# Sequence changes in a minibinder against a DUF2141 domain-containing protein

The target was a DUF2141 domain-containing protein from Bacteroidota.

Target sequence: MKIIHSLFLIIFLSVNGFAQKMIATPIGQPQIVYSENGIIVSSQLTECQNLDRDEKMTYNILTLTNNNNVPATLKMRQDSYYNDKCYTCENDEYTFTFNLGASESKQGSCYGDTNPALSVFHSMKDGYYKEVLTDLKMNIVRLN

Starting binder sequence: MSAEEIIREHREPFREVVRSVFEDNGYEPPSDEELDAILEKYADIIKHFYGIGEDIGVAAGFAMMRQFLNRKLAEAQ

All structures and binding effects described here were computed, not measured.

1. The first mutant combined D55A and A60Q. Binder Asp55, in helix 2, formed a salt bridge with target Lys85 and rested on target Tyr87, while binder Ala60, in helix 3, lay against target Phe121. The predicted interaction lost much strength against the starting design, and no reliable pose emerged. Removing the charge pair or crowding a snug alanine site could each explain this.

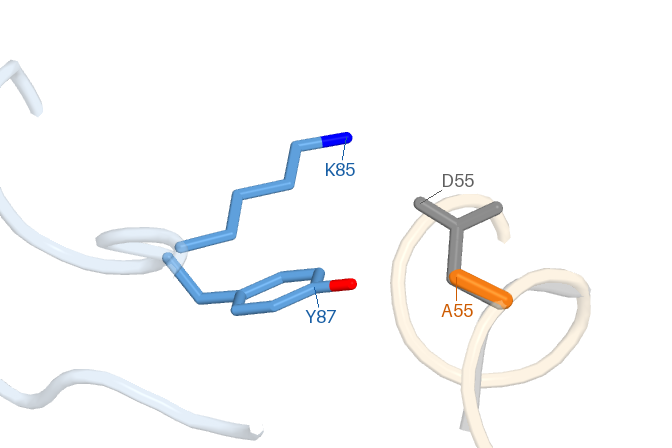
D55A overlaid on the earlier pose near target Lys85 and Tyr87, with the old side chain gray, the new one orange and target residues blue. Only one of the repeated predictions is pictured each time, with dashes for its possible hydrogen bonds; the discussion ignores those that don't recur across predictions.

2. D55S replaced the same aspartate, and K72R altered the helix 3 lysine that paired with target Glu93. With these changes, the binder was expected to bind far worse. The model could not place it with confidence. Arginine preserves the positive charge, so suspicion fell on losing the bridge to target Lys85 again, though neither change was tested alone.

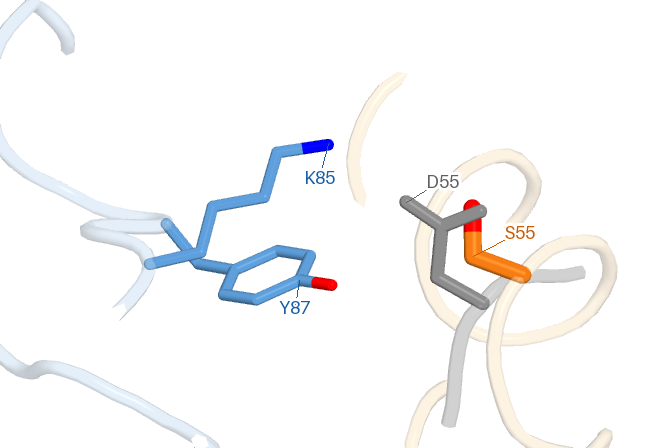
D55S overlaid on the earlier pose, with target Lys85 and Tyr87.

3. E28R reversed a binder loop charge that had no steady target contact, and N70A removed a helix 3 amide that hydrogen-bonded to the backbone of target Tyr111. Our calculations indicated that the pair strongly disfavored complex formation. The pose was uncertain. Alanine's side chain cannot make that bond, although the charge reversal may also have mattered.

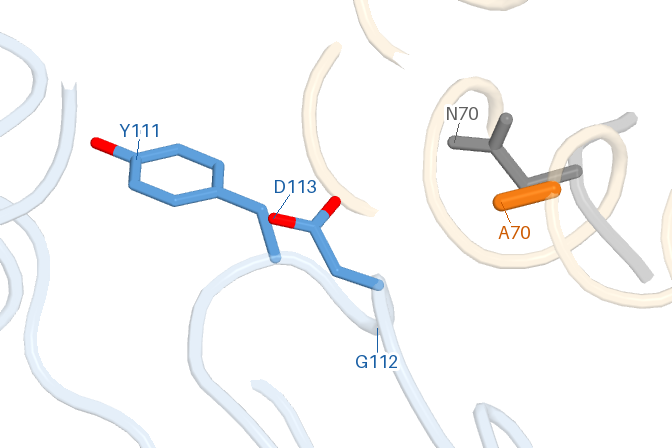
N70A beside target Tyr111, Gly112 and Asp113.

4. I45M and F49W both changed helix 2, where binder Ile45 lay against target Glu93 and binder Phe49 only grazed target Tyr94. For this mutant, predicted binding was much higher. Met45 reached both target residues, and Trp49 hydrogen-bonded to the tyrosine. The pose also shifted, adding contacts from binder Ala59, Ala60 and Gln67 to target Tyr129, Glu131 and Pro116, respectively. The benefit may therefore have come from reseating helix 3 as well as from the longer reach of the new side chains. This mutant became the running best.

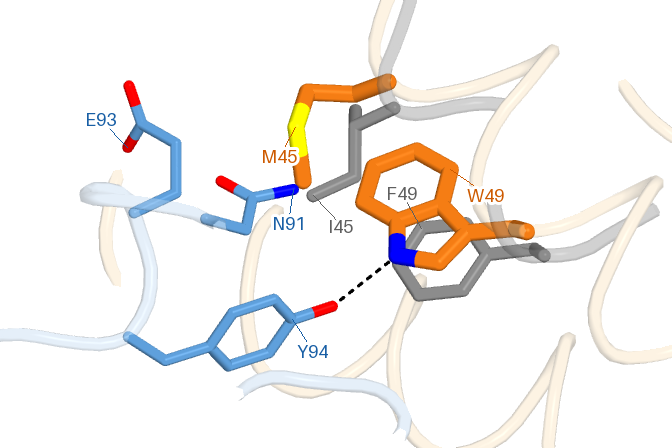
I45M and F49W with target Asn91, Glu93 and Tyr94.

5. W49F came with Q67D and N70E. Binder Trp49 bonded to target Tyr94, binder Gln67 bonded to the backbone of target Pro116 and Ser119, and binder Asn70 rested on target Gly112 and Pro116. The modelled interaction was far weaker than that of the running best. Phe49 and Asp67 made only glancing contacts, Glu70 sat near the like charge of target Asp113, and the binder moved, losing its salt bridge to target Arg53. Acids probably suited this patch poorly, since a carboxylate cannot donate hydrogen bonds to backbone carbonyls.

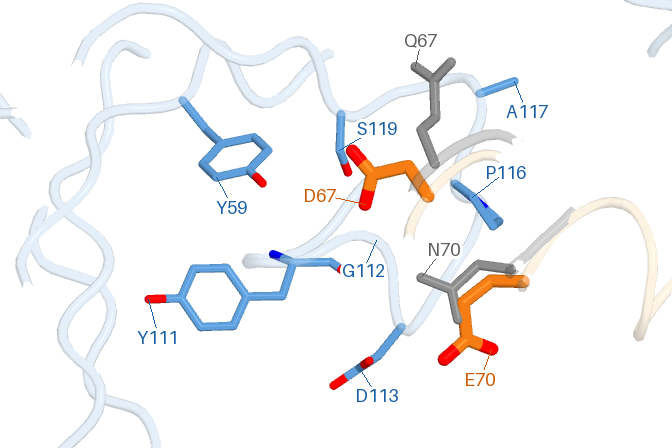
Q67D and N70E among target Tyr111, Gly112, Asp113, Pro116 and Ser119.

6. D24N, I56F and R71E touched all three helices. Binder Asp24 paired with target Arg53, and binder Ile56 nestled against target Tyr82, Tyr87 and Glu131. Binder Arg71 engaged the charge and backbone of target Glu93 while lying on target Phe96 and Pro116. Together, the changes were predicted to make binding far worse, and no dependable pose was found. Lost salt bridges, an acid facing target Glu93 and a bulky ring at binder position 56 were all plausible causes.

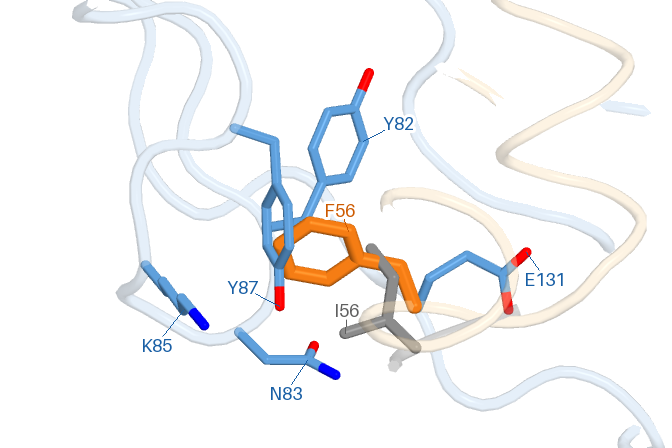
I56F overlaid on the earlier pose, with target Tyr82, Tyr87 and Glu131.

7. I56V shortened that same isoleucine, and V58P replaced a valine at the start of helix 3 that brushed target Tyr129 and Glu131. The calculations indicated that these changes favored complex formation. Val56 kept all three of the isoleucine's partners. Pro58 settled on target Tyr129 in place of binder Ala59, and binder Met64 gained contact with target Tyr94. Proline suits a helix's first turn and stacks well on aromatic rings, which may have helped, though valine's share was unknown. Both changes were carried forward.

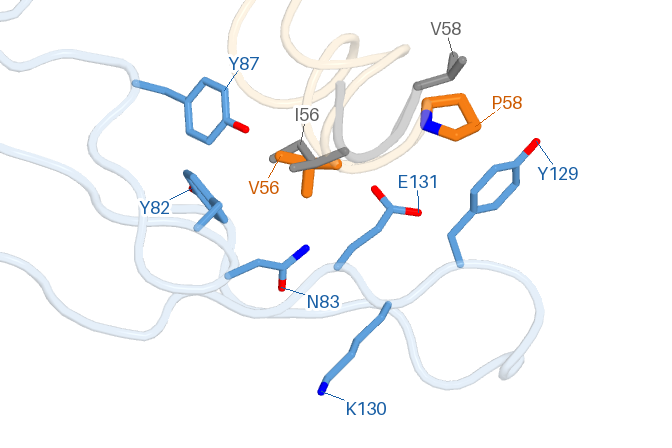
I56V and V58P with target Tyr82, Tyr87, Tyr129 and Glu131.

8. P58Q removed the proline lying on target Tyr129. A59E replaced an alanine that contacted target Phe121 and Met124 and bonded through its backbone to target Glu131. Computed binding for this pair was much lower. Gln58 scarcely reached the target, while Glu59 lay against target Met57 and Met124 without the phenylalanine contact or the backbone bond. This largely nonpolar patch appeared to prefer compact, uncharged side chains.

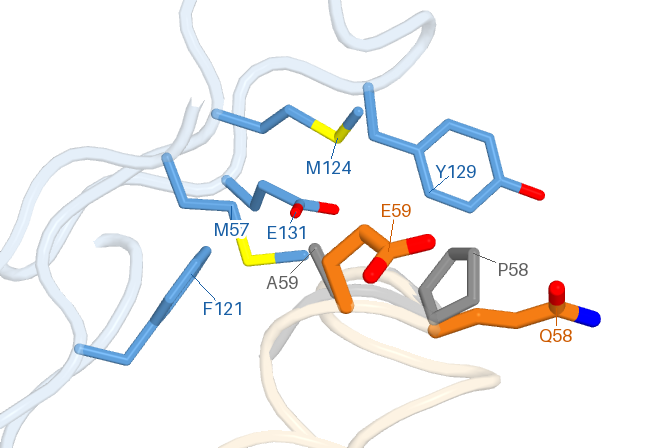
P58Q and A59E with target Met57, Phe121, Met124, Tyr129 and Glu131.

9. D24E, R66H and N70F came next. Binder Asp24 now sat near the like charge of target Asp113, and binder Arg66 rested on target Tyr111 close to target Arg53. Binder Asn70 bonded to the backbone of target Tyr111 and Gly112. The predicted interaction fell far below that of the running best, with no trustworthy pose. Phenylalanine cannot replace the amide's hydrogen bonds, but the three effects could not be separated.

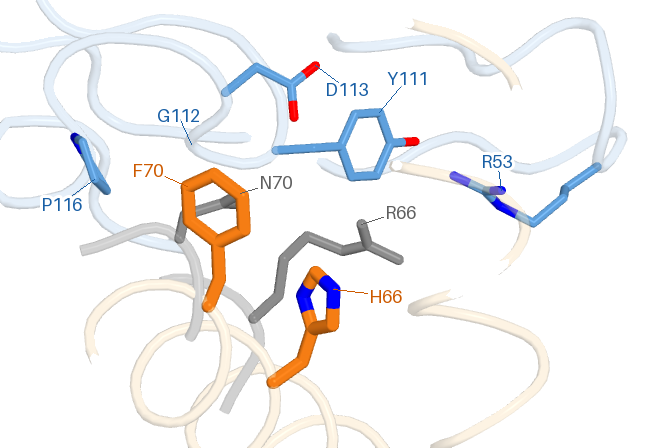
R66H and N70F overlaid on the earlier pose, with target Arg53, Tyr111, Gly112 and Pro116.

10. G51E and G53A added side chains to two helix 2 glycines, neither in steady contact with the target. With both made, the binder was expected to bind about equally well. The new residues also stayed clear of the target, which probably explained the tolerance. The running best was unchanged.

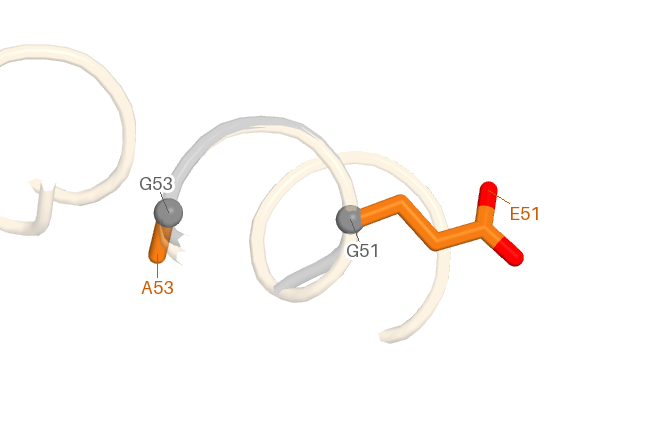
G51E and G53A, with no target residue close enough to be drawn.

11. E9R, W49F and F62I were combined. Binder Glu9, in helix 1, and Phe62, in helix 3, had no lasting target contacts, whereas binder Trp49 still bonded to target Tyr94. Our calculations indicated that this set favored the complex. Arg9 stayed away from the interface, and Phe49 and Ile62 only skimmed target Tyr94 and Met57, respectively. Elsewhere, binder Ser20 met target Arg53 and binder Arg66 paired with target Glu55, while binder Met45 lost touch with target Tyr94. The changed residues' own contacts did not explain the gain, but the tryptophan's bond was evidently dispensable here. This mutant became the running best.

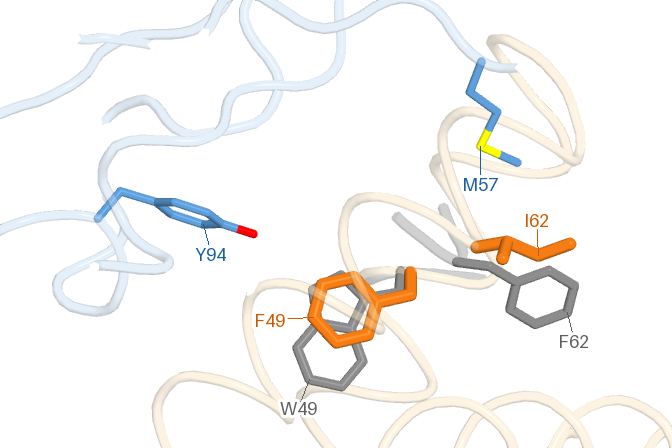
W49F and F62I with target Tyr94 and Met57.

12. D24E, V56M and G57Q lengthened three binder residues. Asp24 was again paired with target Arg53, Val56 sat against target Tyr82, Tyr87 and Glu131, and the loop residue Gly57 lightly touched target Tyr129 and Glu131. For this mutant, predicted binding was far lower, and the pose was unresolved. Methionine may have overfilled its site, or the turn between helices may have needed glycine's flexibility.

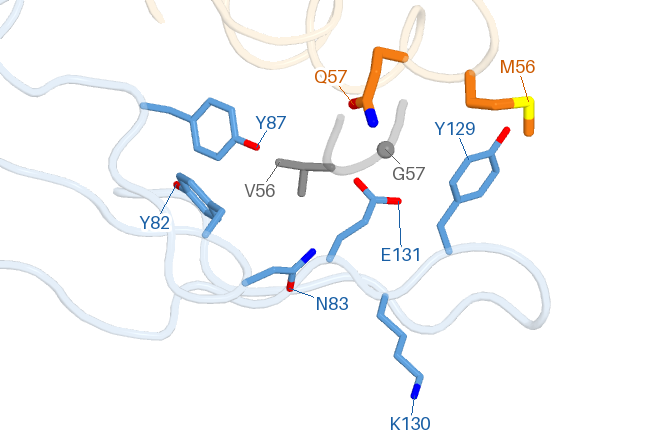
V56M and G57Q overlaid on the earlier pose, with target Tyr82, Tyr87, Tyr129 and Glu131.

13. M64Y and R66H altered helix 3, where binder Met64 lay on target Tyr82 and Tyr94, and binder Arg66 bridged to target Glu55 despite the nearby target Arg53. The modelled interaction lost strength against the running best. Tyr64 added hydrogen bonds to target Ser80 and Tyr82, and His66 bonded to the backbone of target Tyr111. However, the salt bridge was gone, and the pose shifted, breaking the backbone bonds from binder Ala59 and Ala60 to target Glu131. The new bonds apparently did not make up for those lost.

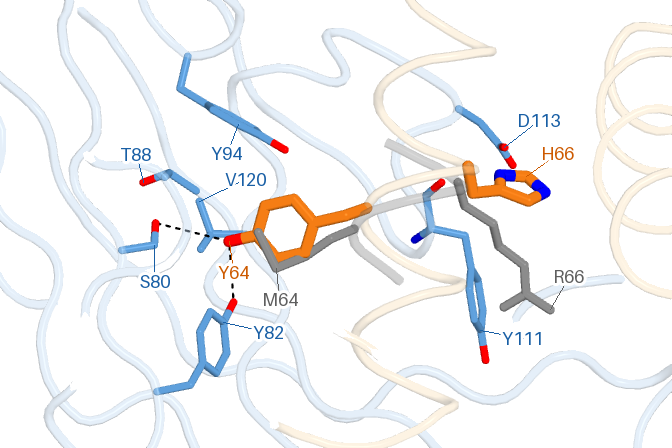
M64Y and R66H with target Ser80, Tyr82, Thr88, Tyr94 and Tyr111.

14. F68A and K72Y replaced two helix 3 residues that met target Glu93, the phenylalanine by packing and the lysine by a salt bridge. The resulting binder was predicted to bind far worse. No convincing pose was obtained. Giving up both close packing and a complementary charge around one glutamate was the likely cost.

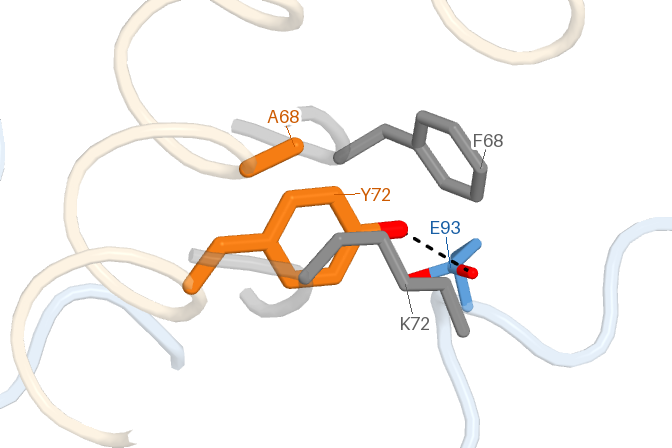
F68A and K72Y beside target Glu93.

15. D55N and R71Q exchanged two binder charges for neutral amides. Asp55 paired with target Lys85, while Arg71 held target Glu93 and lay across target Phe96, Pro116 and Ala117. The calculations indicated that the pair strongly disfavored complex formation. Asn55 still rested on target Tyr87, and Gln71 on target Phe96 and Pro116, but both salt bridges and the arginine's backbone bond vanished. Because much of the packing survived, charge pairing at one or both sites probably mattered.

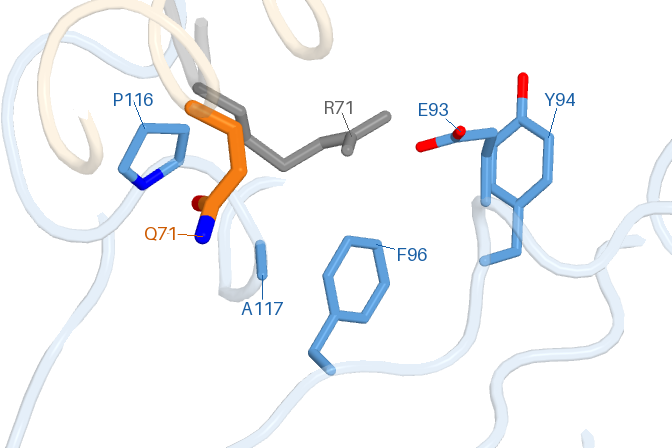
R71Q with target Glu93, Phe96, Pro116 and Ala117.

16. Q67F accompanied R71Q, removing the binder glutamine that bonded to the backbone of target Pro116 and Ser119, along with the arginine that held target Glu93. Predicted binding was much lower, and the model found no secure placement. Phenylalanine offers no side-chain hydrogen bonds, so two neighboring polar anchors were probably lost together.

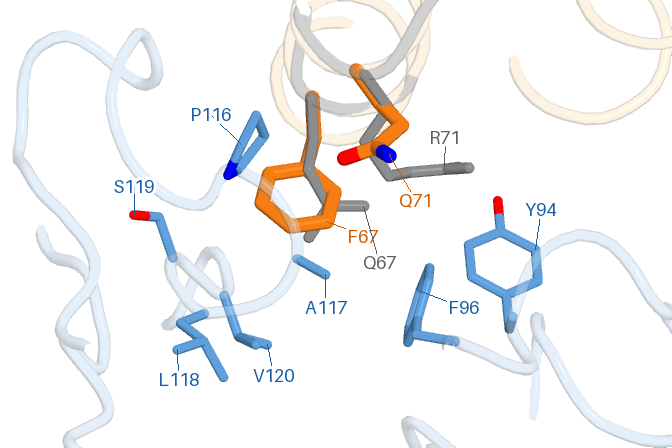
Q67F and R71Q overlaid on the earlier pose, with target Phe96, Pro116, Ala117 and Ser119.

The best design overall was mutant 11, which had a confidently modelled interface and was predicted to bind far better than the starting design. It carried E9R, I45M, I56V, V58P and F62I, with position 49 back at phenylalanine.

Final binder sequence: MSAEEIIRRHREPFREVVRSVFEDNGYEPPSDEELDAILEKYADMIKHFYGIGEDVGPAAGIAMMRQFLNRKLAEAQ

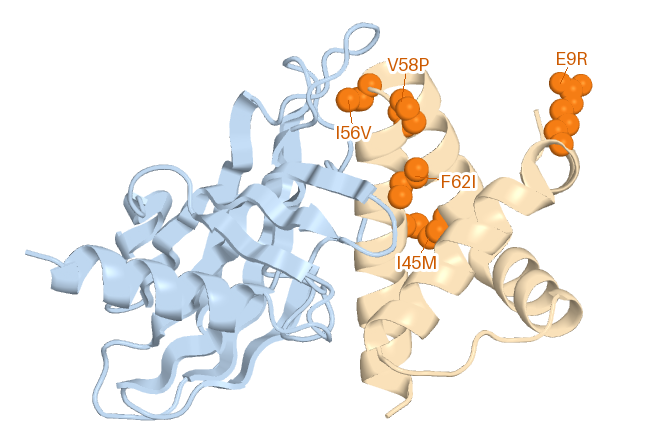
The final complex, with the target pale blue, the binder pale orange and side chains that differ from the start as orange spheres.

Because every mutant combined changes, the preferences at single positions remain inferences. The predictions favored complementary charges: binder Asp55 against target Lys85, binder Arg71 and Lys72 against target Glu93, binder Asp24 against target Arg53, and binder Arg66 against target Glu55. They also favored amides at binder positions 67 and 70, beside the exposed target backbone from Tyr111 to Ser119.

For the target's aromatic surface, the predictions favored compact nonpolar residues: binder Val56 against target Tyr82 and Tyr87, binder Pro58 against target Tyr129, and binder Ala59 and Ala60 against target Phe121. Larger nonpolar side chains suited other sites, with binder Met45 and Phe68 on target Glu93 and binder Met64 on target Tyr82 and Tyr94. Binder positions 51 and 53 tolerated change, and position 49 accepted either aromatic residue tried.

The predictions argued against removing the salt bridges, placing acids or rings at binder positions 67 and 70, and introducing long or bulky side chains from binder positions 56 to 60, where helix 2 turned into helix 3 against the target.